Student: The target is the ribonuclease P protein component from an unclassified Acidobacteriota bacterium: MPGPDAHQERSSRSQTQACQGSQATHRVKGDARYRPQDRIRTRSEYKVIYDKGQRIPSASFVLFVMRNAVGRPRLGITATRRIGGAVQRNRAKRLVREIFRRHKADIDSVDIVVNARAALPGAVYARLEAEFLSRLRQFRRKTP

The starting minibinder is: RRRRPAFDDAYIYFDDGASYNEREARTDPILRRIFLITLRILFEDADDDERRRILDDFRRLLA

Modelled complex:
């Protein structure tokens, strides 16, 4: 089991998406944990993201993504009984949190709600990671 | 006597451990919106029998 405190530094910022407003924060390298402030916390916040966020469907999940004013990326995860019992729901949360922790230094200030689909708990981590990053990039492709 | 058909599948679990069901969604407009979006996702994943059950429960929710 990988530790929650993996030492991860931002590599060079060659992954910059110029049209995303590139307020990178340098503090995330030593702060790669999944912390309470990294979570979307209230039902009202979830509703706003669901109402106004961009819906990005995928095989393992559906993302709803919305720019925030908090200055950092935040994560919310929802699941239903459709994906399985508590073991499957906990596995889904662990997988998504790990991907978020590893990449949060490179994610702009967006709120991301991950709605787990049935395939998520059984997904291979590397495929899920690529899937998440690819879909999240779709949010930034839109130009006015 | 108690009925928990397709809405049991829409029982929503949040990252912090909180959970909500369709009865709570009927009395709270915020939860109702979240619940309807969750039903859409379930509907997309469901087979024809489950879709029919979801639609029946959806009509009850909108009452």
């Amino acid at each position: 089991m990988p530790g929650p405190d993996a030492h991860q530094e931002r590599s060079s910022r060659s992954q910059t998406q110029a049209c995303q407003g590139s307020q990178a924060t340098h503090r995330v390298k030593g702060d790669a944990r999944y912390r309470p402030q990294d979570r979307i916390r209230t039902r009202s916040e979830y509703k706003v993201i669901y109402d106004k966020g961009q819906r990005i469907p995928s095989a393992s999940f559906v993302l709803f993504v919305m720019r925030n004013a908090v200055g950092r990326p935040r994560l919310g995860i929802t699941a239903t009984r459709r994906i399985g019992g508590a073991v499957q729901r906990n596995r889904a949360k662990r997988l998504v949190r790990e991907i978020f922790r590893r990449h949060k230094a490179d994610i702009d200030s967006v709120d991301i709600v991950v709605n787990a689909r049935a395939a998520l708990p059984g997904a291979v981590y590397a495929r899920l990671e690529a899937e998440f990053l690819s879909r999240l990039r779709q949010f930034r492709r839109k130009t006015p | 006597r108690r009925r928990r058909p397709a809405f049991d599948d829409a029982y929503i679990y949040f990252d912090d451990g909180a959970s909500y069901n369709e009865r709570e969604a009927r009395t709270d407009p915020i939860l109702r919106r979240i619940f309807l979006i969750t039903l859409r996702i379930l509907f997309e994943d469901a087979d024809d029998d489950e879709r029919r059950r979801i639609l029946d429960d959806f009509r009850r929710l909108l009452a």

Where do they meet?

Tutor: The binder's first strand pairs with the target's strand at I77 to A79, and its third helix lies against target R43, Y46, Y50 and F64. Arginines and lysines ring the site. Every structure here, and every verdict on binding, is computed rather than measured.

Student: For tighter binding, is T to N at binder position 38 worth synthesizing?

Tutor: Probably not; predicted binding looks unchanged. In the third helix, T38 only grazes target T80. Asparagine rests against it and hydrogen bonds to target N115, without evident benefit. The starting design remains the running best.

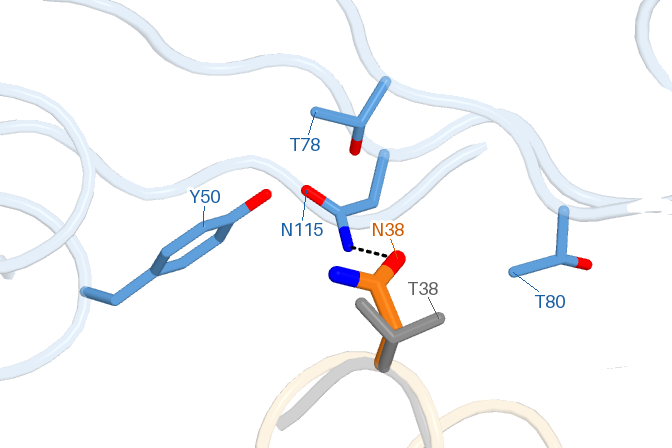
T to N at position 38 near target T80 and N115, with the old side chain gray, the new one orange and target residues blue. In every panel, a dashed line is a polar contact in that particular model; the text counts only contacts that most of the models share.

Student: How do you rate F to N at position 14 together with P to Y at position 29?

Tutor: Very harmful, most likely. The strand residue F14 packs against target Y46 and T78, while P29 just brushes target K47. The variant has no reliable modelled placement. Losing the phenyl ring is a plausible cause, but the two mutations can't be separated.

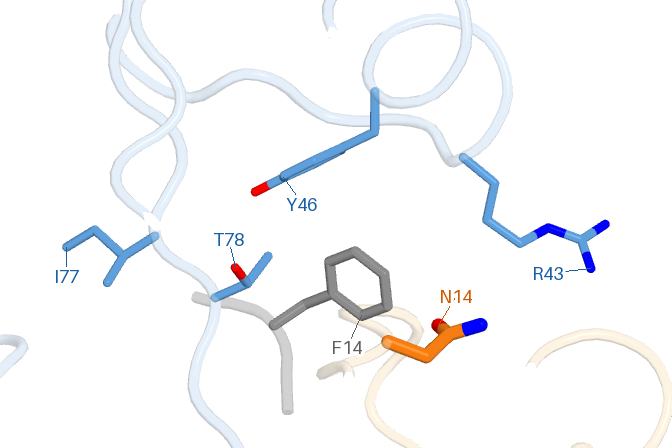
F to N at position 14, overlaid on the earlier pose near target Y46 and T78.

Student: Does D to P at position 15 hold the target more tightly?

Tutor: Seemingly not; its predicted grip loosens, and its placement becomes uncertain. The loop residue D15 hydrogen bonds to target Y34, I77 and R97. Proline has neither a carboxylate nor a backbone NH, so it probably disrupts that network.

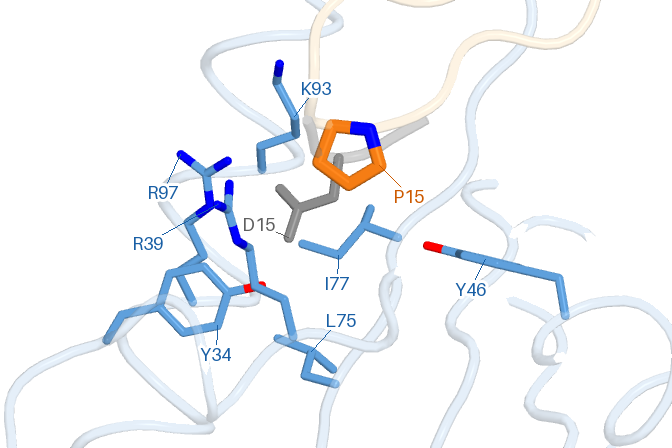
D to P at position 15, overlaid on the earlier pose near target Y34, I77 and R97.

Student: Should D to N at position 45 be avoided?

Tutor: Not necessarily; it's predicted to be neutral. This third-helix residue loses its salt bridge to target R117 but still touches it, while binder I41 shifts from target V62 and N115 to F64. The charge seems dispensable.

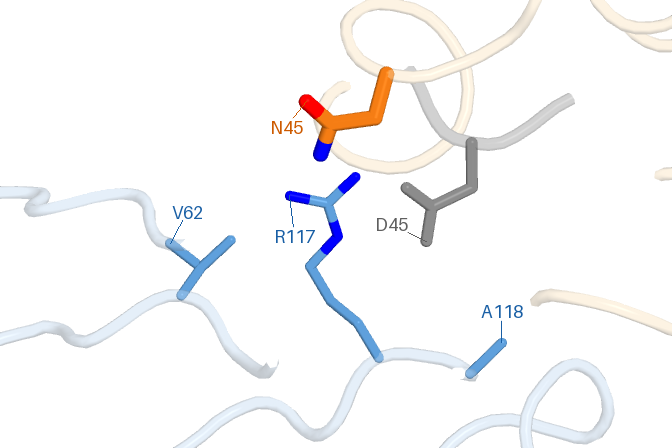
D to N at position 45, beside target V62 and R117.

Student: True or false: with F to Y at position 14, the binder falls short of the running best.

Tutor: True, it is predicted to bind less well, with no dependable pose. Tyrosine adds only a hydroxyl, so the space by target Y46 and T78 may be too tight or too nonpolar for it.

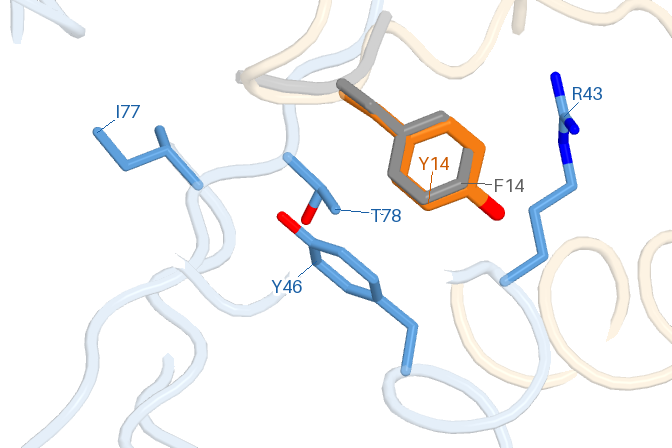
F to Y at position 14, beside target Y46 and T78.

Student: Is A to L at position 46 worth making?

Tutor: Probably not; computed binding is similar. In this binder loop, leucine packs against target R82, which alanine hardly reaches, but binder I12 loses contact with target T78.

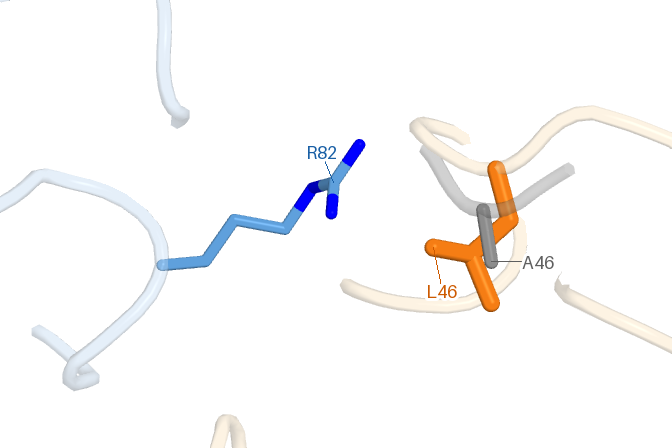
A to L at position 46, beside target R82.

Student: What's your rating of I to R at position 34?

Tutor: Severely harmful, by prediction. From the third helix, I34 nestles among target R43, Y46 and Y50; with arginine, no convincing pose emerges. A long, positive side chain probably suits neither the aromatic rings nor the neighbouring charge.

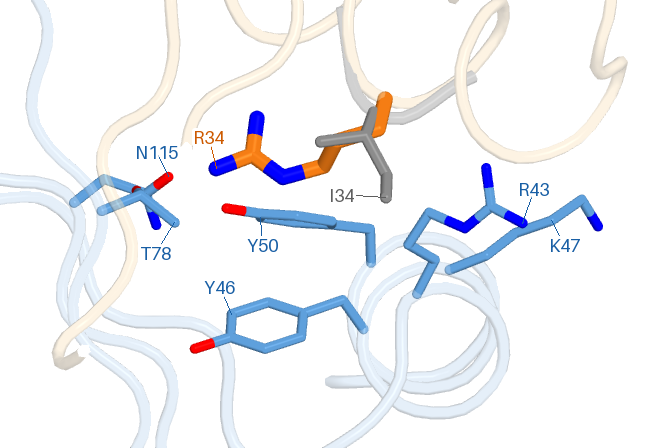
I to R at position 34, overlaid on the earlier pose near target R43, Y46 and Y50.

Student: Does Y to I at position 11, with Y to E at position 13, tighten the hold?

Tutor: Seemingly yes, in the prediction, and this becomes the running best. Loop position 11 touches target R81 either way. Strand position 13 keeps its backbone bond to target A79, but trades tyrosine's contacts around R81 and R89 for salt bridges to R89 and K93. Binder I41 also gains target F64. Charge pairing is an appealing explanation, though neither mutation is tested alone.

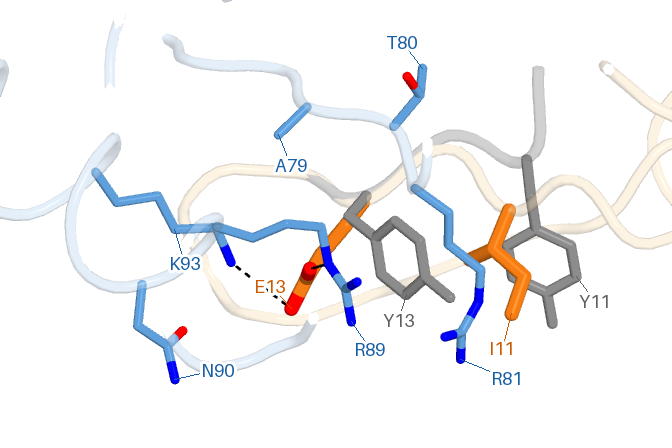
Y to I at position 11 and Y to E at position 13, near target R81, R89 and K93.

Student: Should I avoid D to G at position 45?

Tutor: Not necessarily; expected binding holds level. Glycine gives up the salt bridge to target R117 and makes no lasting contact. As with asparagine, that bridge appears to matter little.

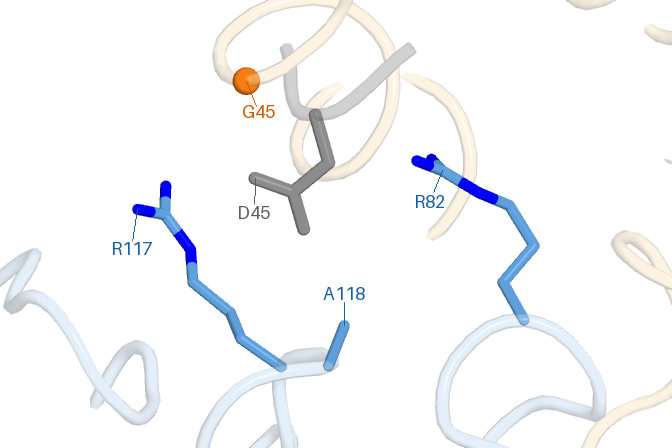
D to G at position 45, near target R82 and R117.

Student: True or false: I to V at position 37 leaves the binder weaker than the running best.

Tutor: False; it is predicted to bind better, and is carried forward. Both side chains reach from the third helix to target Y50 and F64, so the contacts don't explain the gain. Valine, one carbon smaller, may fit more comfortably.

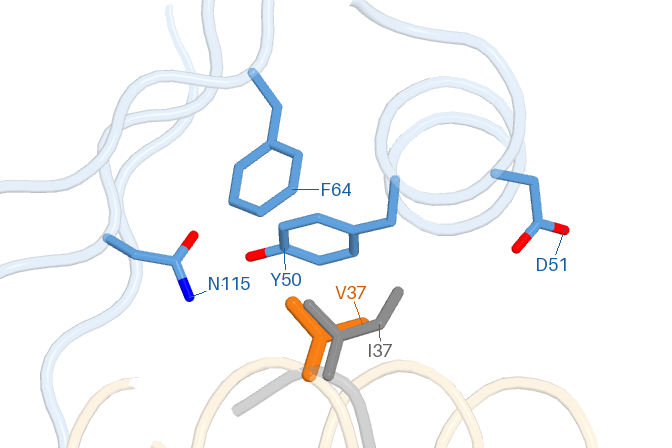
I to V at position 37, beside target Y50 and F64.

Student: Would I to M at position 30 be worth synthesizing?

Tutor: No, it probably binds far worse. Early in the third helix, methionine touches the same target residues as isoleucine: R43, S44 and K47. That leaves the drop unexplained, though a compact, branched shape may matter.

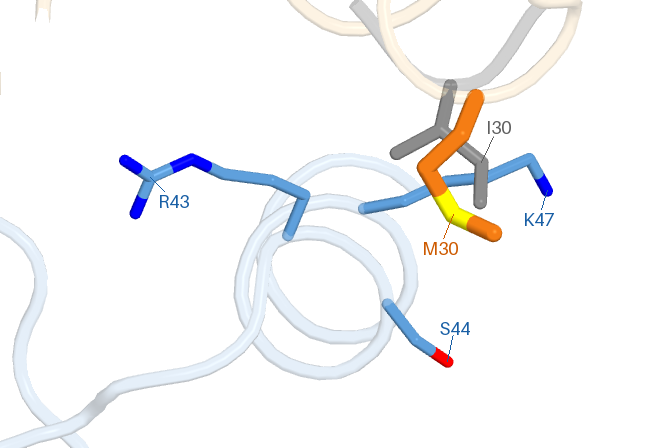
I to M at position 30, beside target R43, S44 and K47.

Student: Rate F to A at position 7.

Tutor: Neutral, most likely. Neither residue at this first-helix position touches the target consistently, so the ring seems unnecessary for binding.

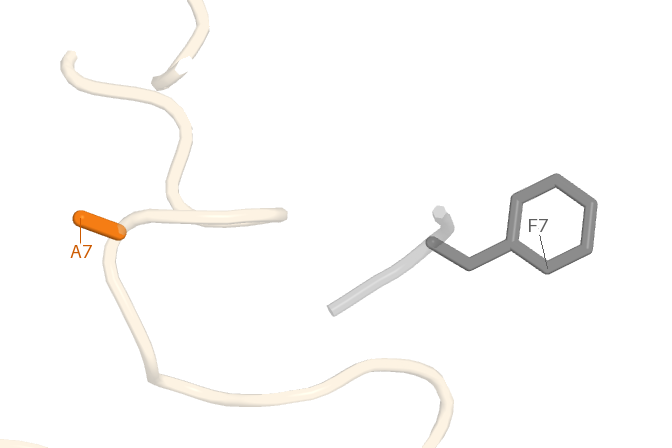
F to A at position 7, with the old binder overlaid on the new pose and no target residue close enough to draw.

Student: Does F to R at position 7, plus V to T at position 37, grip more tightly?

Tutor: Seemingly not; the modelled grip loosens. Position 7 stays out of contact, and threonine keeps valine's partners, target Y50 and F64. A hydroxyl against those rings may be costly, but so may extra positive charge near a basic target. Neither mutation is isolated.

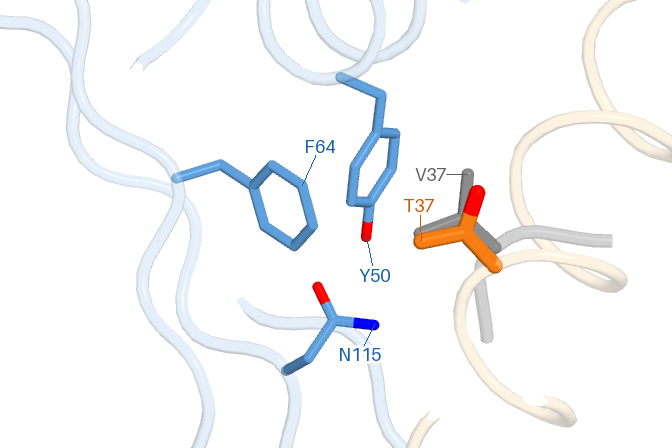
V to T at position 37, beside target Y50 and F64.

Student: Is E to R at position 13 one to avoid?

Tutor: Yes, predicted binding drops. The backbone bond to target A79 survives, but both salt bridges vanish and arginine sits against the like-charged target R89. Binder F14 also loses its backbone hydrogen bond to target K93. This suggests the patch prefers an acid.

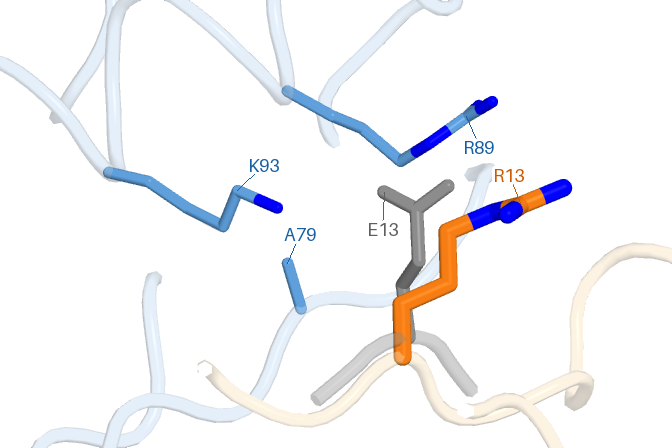
E to R at position 13, near target A79, R89 and K93.

Student: True or false: with I to W at position 34, binding no longer matches the running best.

Tutor: True, it is predicted to be much weaker, with no trustworthy pose. Tryptophan is hydrophobic but probably too bulky for isoleucine's space among target R43, Y46 and Y50. Together with the arginine result, that points to a size limit.

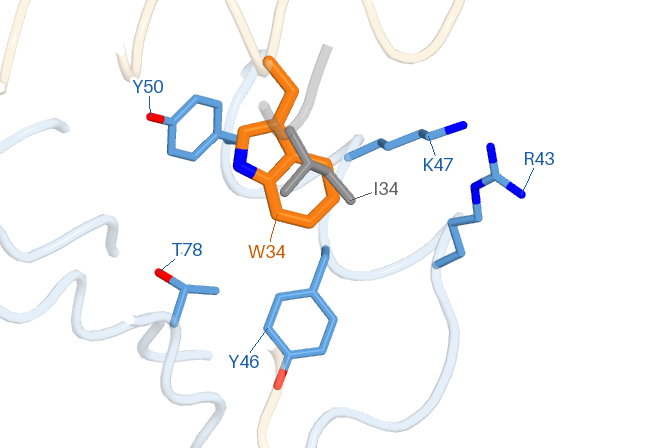
I to W at position 34, beside target R43, Y46 and Y50.

Student: Is D to P at position 16 worth making?

Tutor: No, it is expected to bind far worse. Either loop residue only skims target R39, but nearby, binder E13 stops packing on target K93, and binder F14 loses target T78 and K93. Proline may distort the backbone that positions the strand.

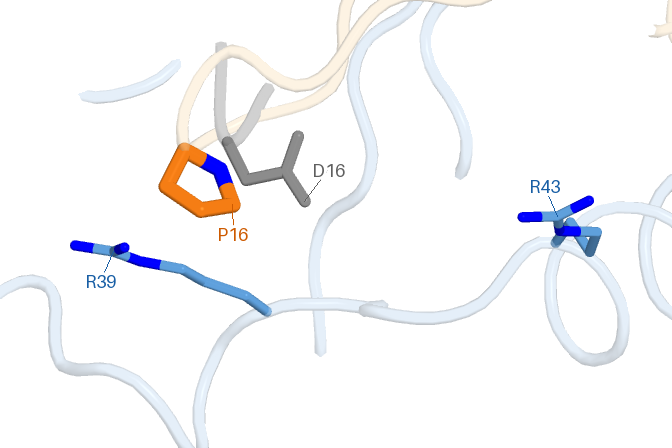
D to P at position 16, near target R39 and R43.

Student: How does D to V at position 57 rate?

Tutor: Beneficial, most likely, and it becomes the running best. In the fourth helix, D57 forms a salt bridge with target R82, whereas valine has no stable target contact. Binder D15 also stops packing against target Y34. These losses don't account for the gain, which might arise within the binder itself.

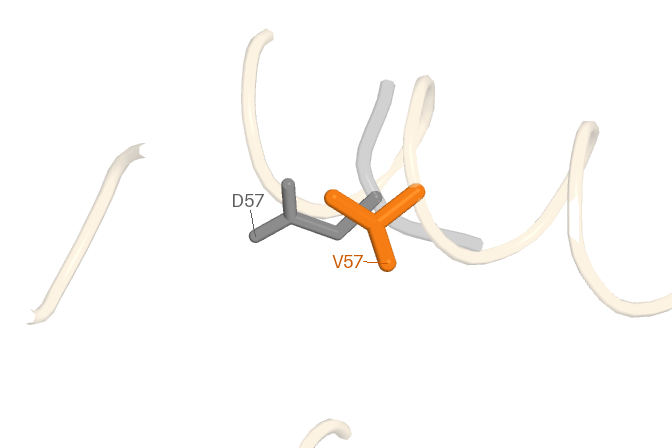
D to V at position 57, with the old binder overlaid on the new pose and no target residue close enough to draw.

Student: Does D to I at position 9 hold on more tightly?

Tutor: Seemingly not; its predicted grip stays similar. In the running best, this first-helix aspartate has no persistent contact, while isoleucine reaches target R82. Binder I11, E13 and T38 gain contacts too, and I12 loses target T78. More contacts need not mean better binding.

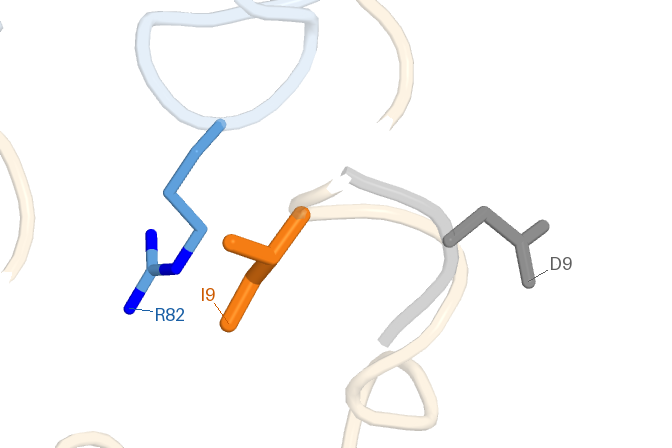
D to I at position 9, with the old binder overlaid on the new pose near target R82.

Student: Which design is best overall?

Tutor: The one with Y to I at position 11, Y to E at position 13, I to V at position 37 and D to V at position 57. It is predicted to bind far better than the start, with a confidently modelled interface: RRRRPAFDDAIIEFDDGASYNEREARTDPILRRIFLVTLRILFEDADDDERRRILDVFRRLLA

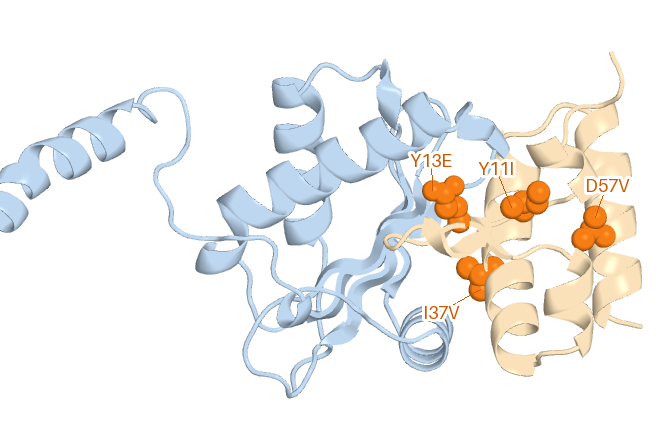
The final complex, with the target pale blue, the binder pale orange and side chains that differ from the start as orange spheres.

Student: So what does this target want from a binder?

Tutor: The predictions favor a strand paired with target I77 to A79, carrying an acid at binder position 13 for target R89 and K93, and phenylalanine at 14 against target Y46 and T78. Aspartates at 15 and 16 both fare better than proline.

Along the third helix, they favor compact, branched hydrophobic residues: isoleucine at 30 and 34 around target R43, and valine at 37 against target Y50 and F64.

They disfavor arginine at 13, tyrosine at 14, methionine at 30 and large side chains at 34. Although the target is basic, the salt bridges from binder positions 45 and 57 appear expendable, so where an acid sits seems to matter more than how many there are.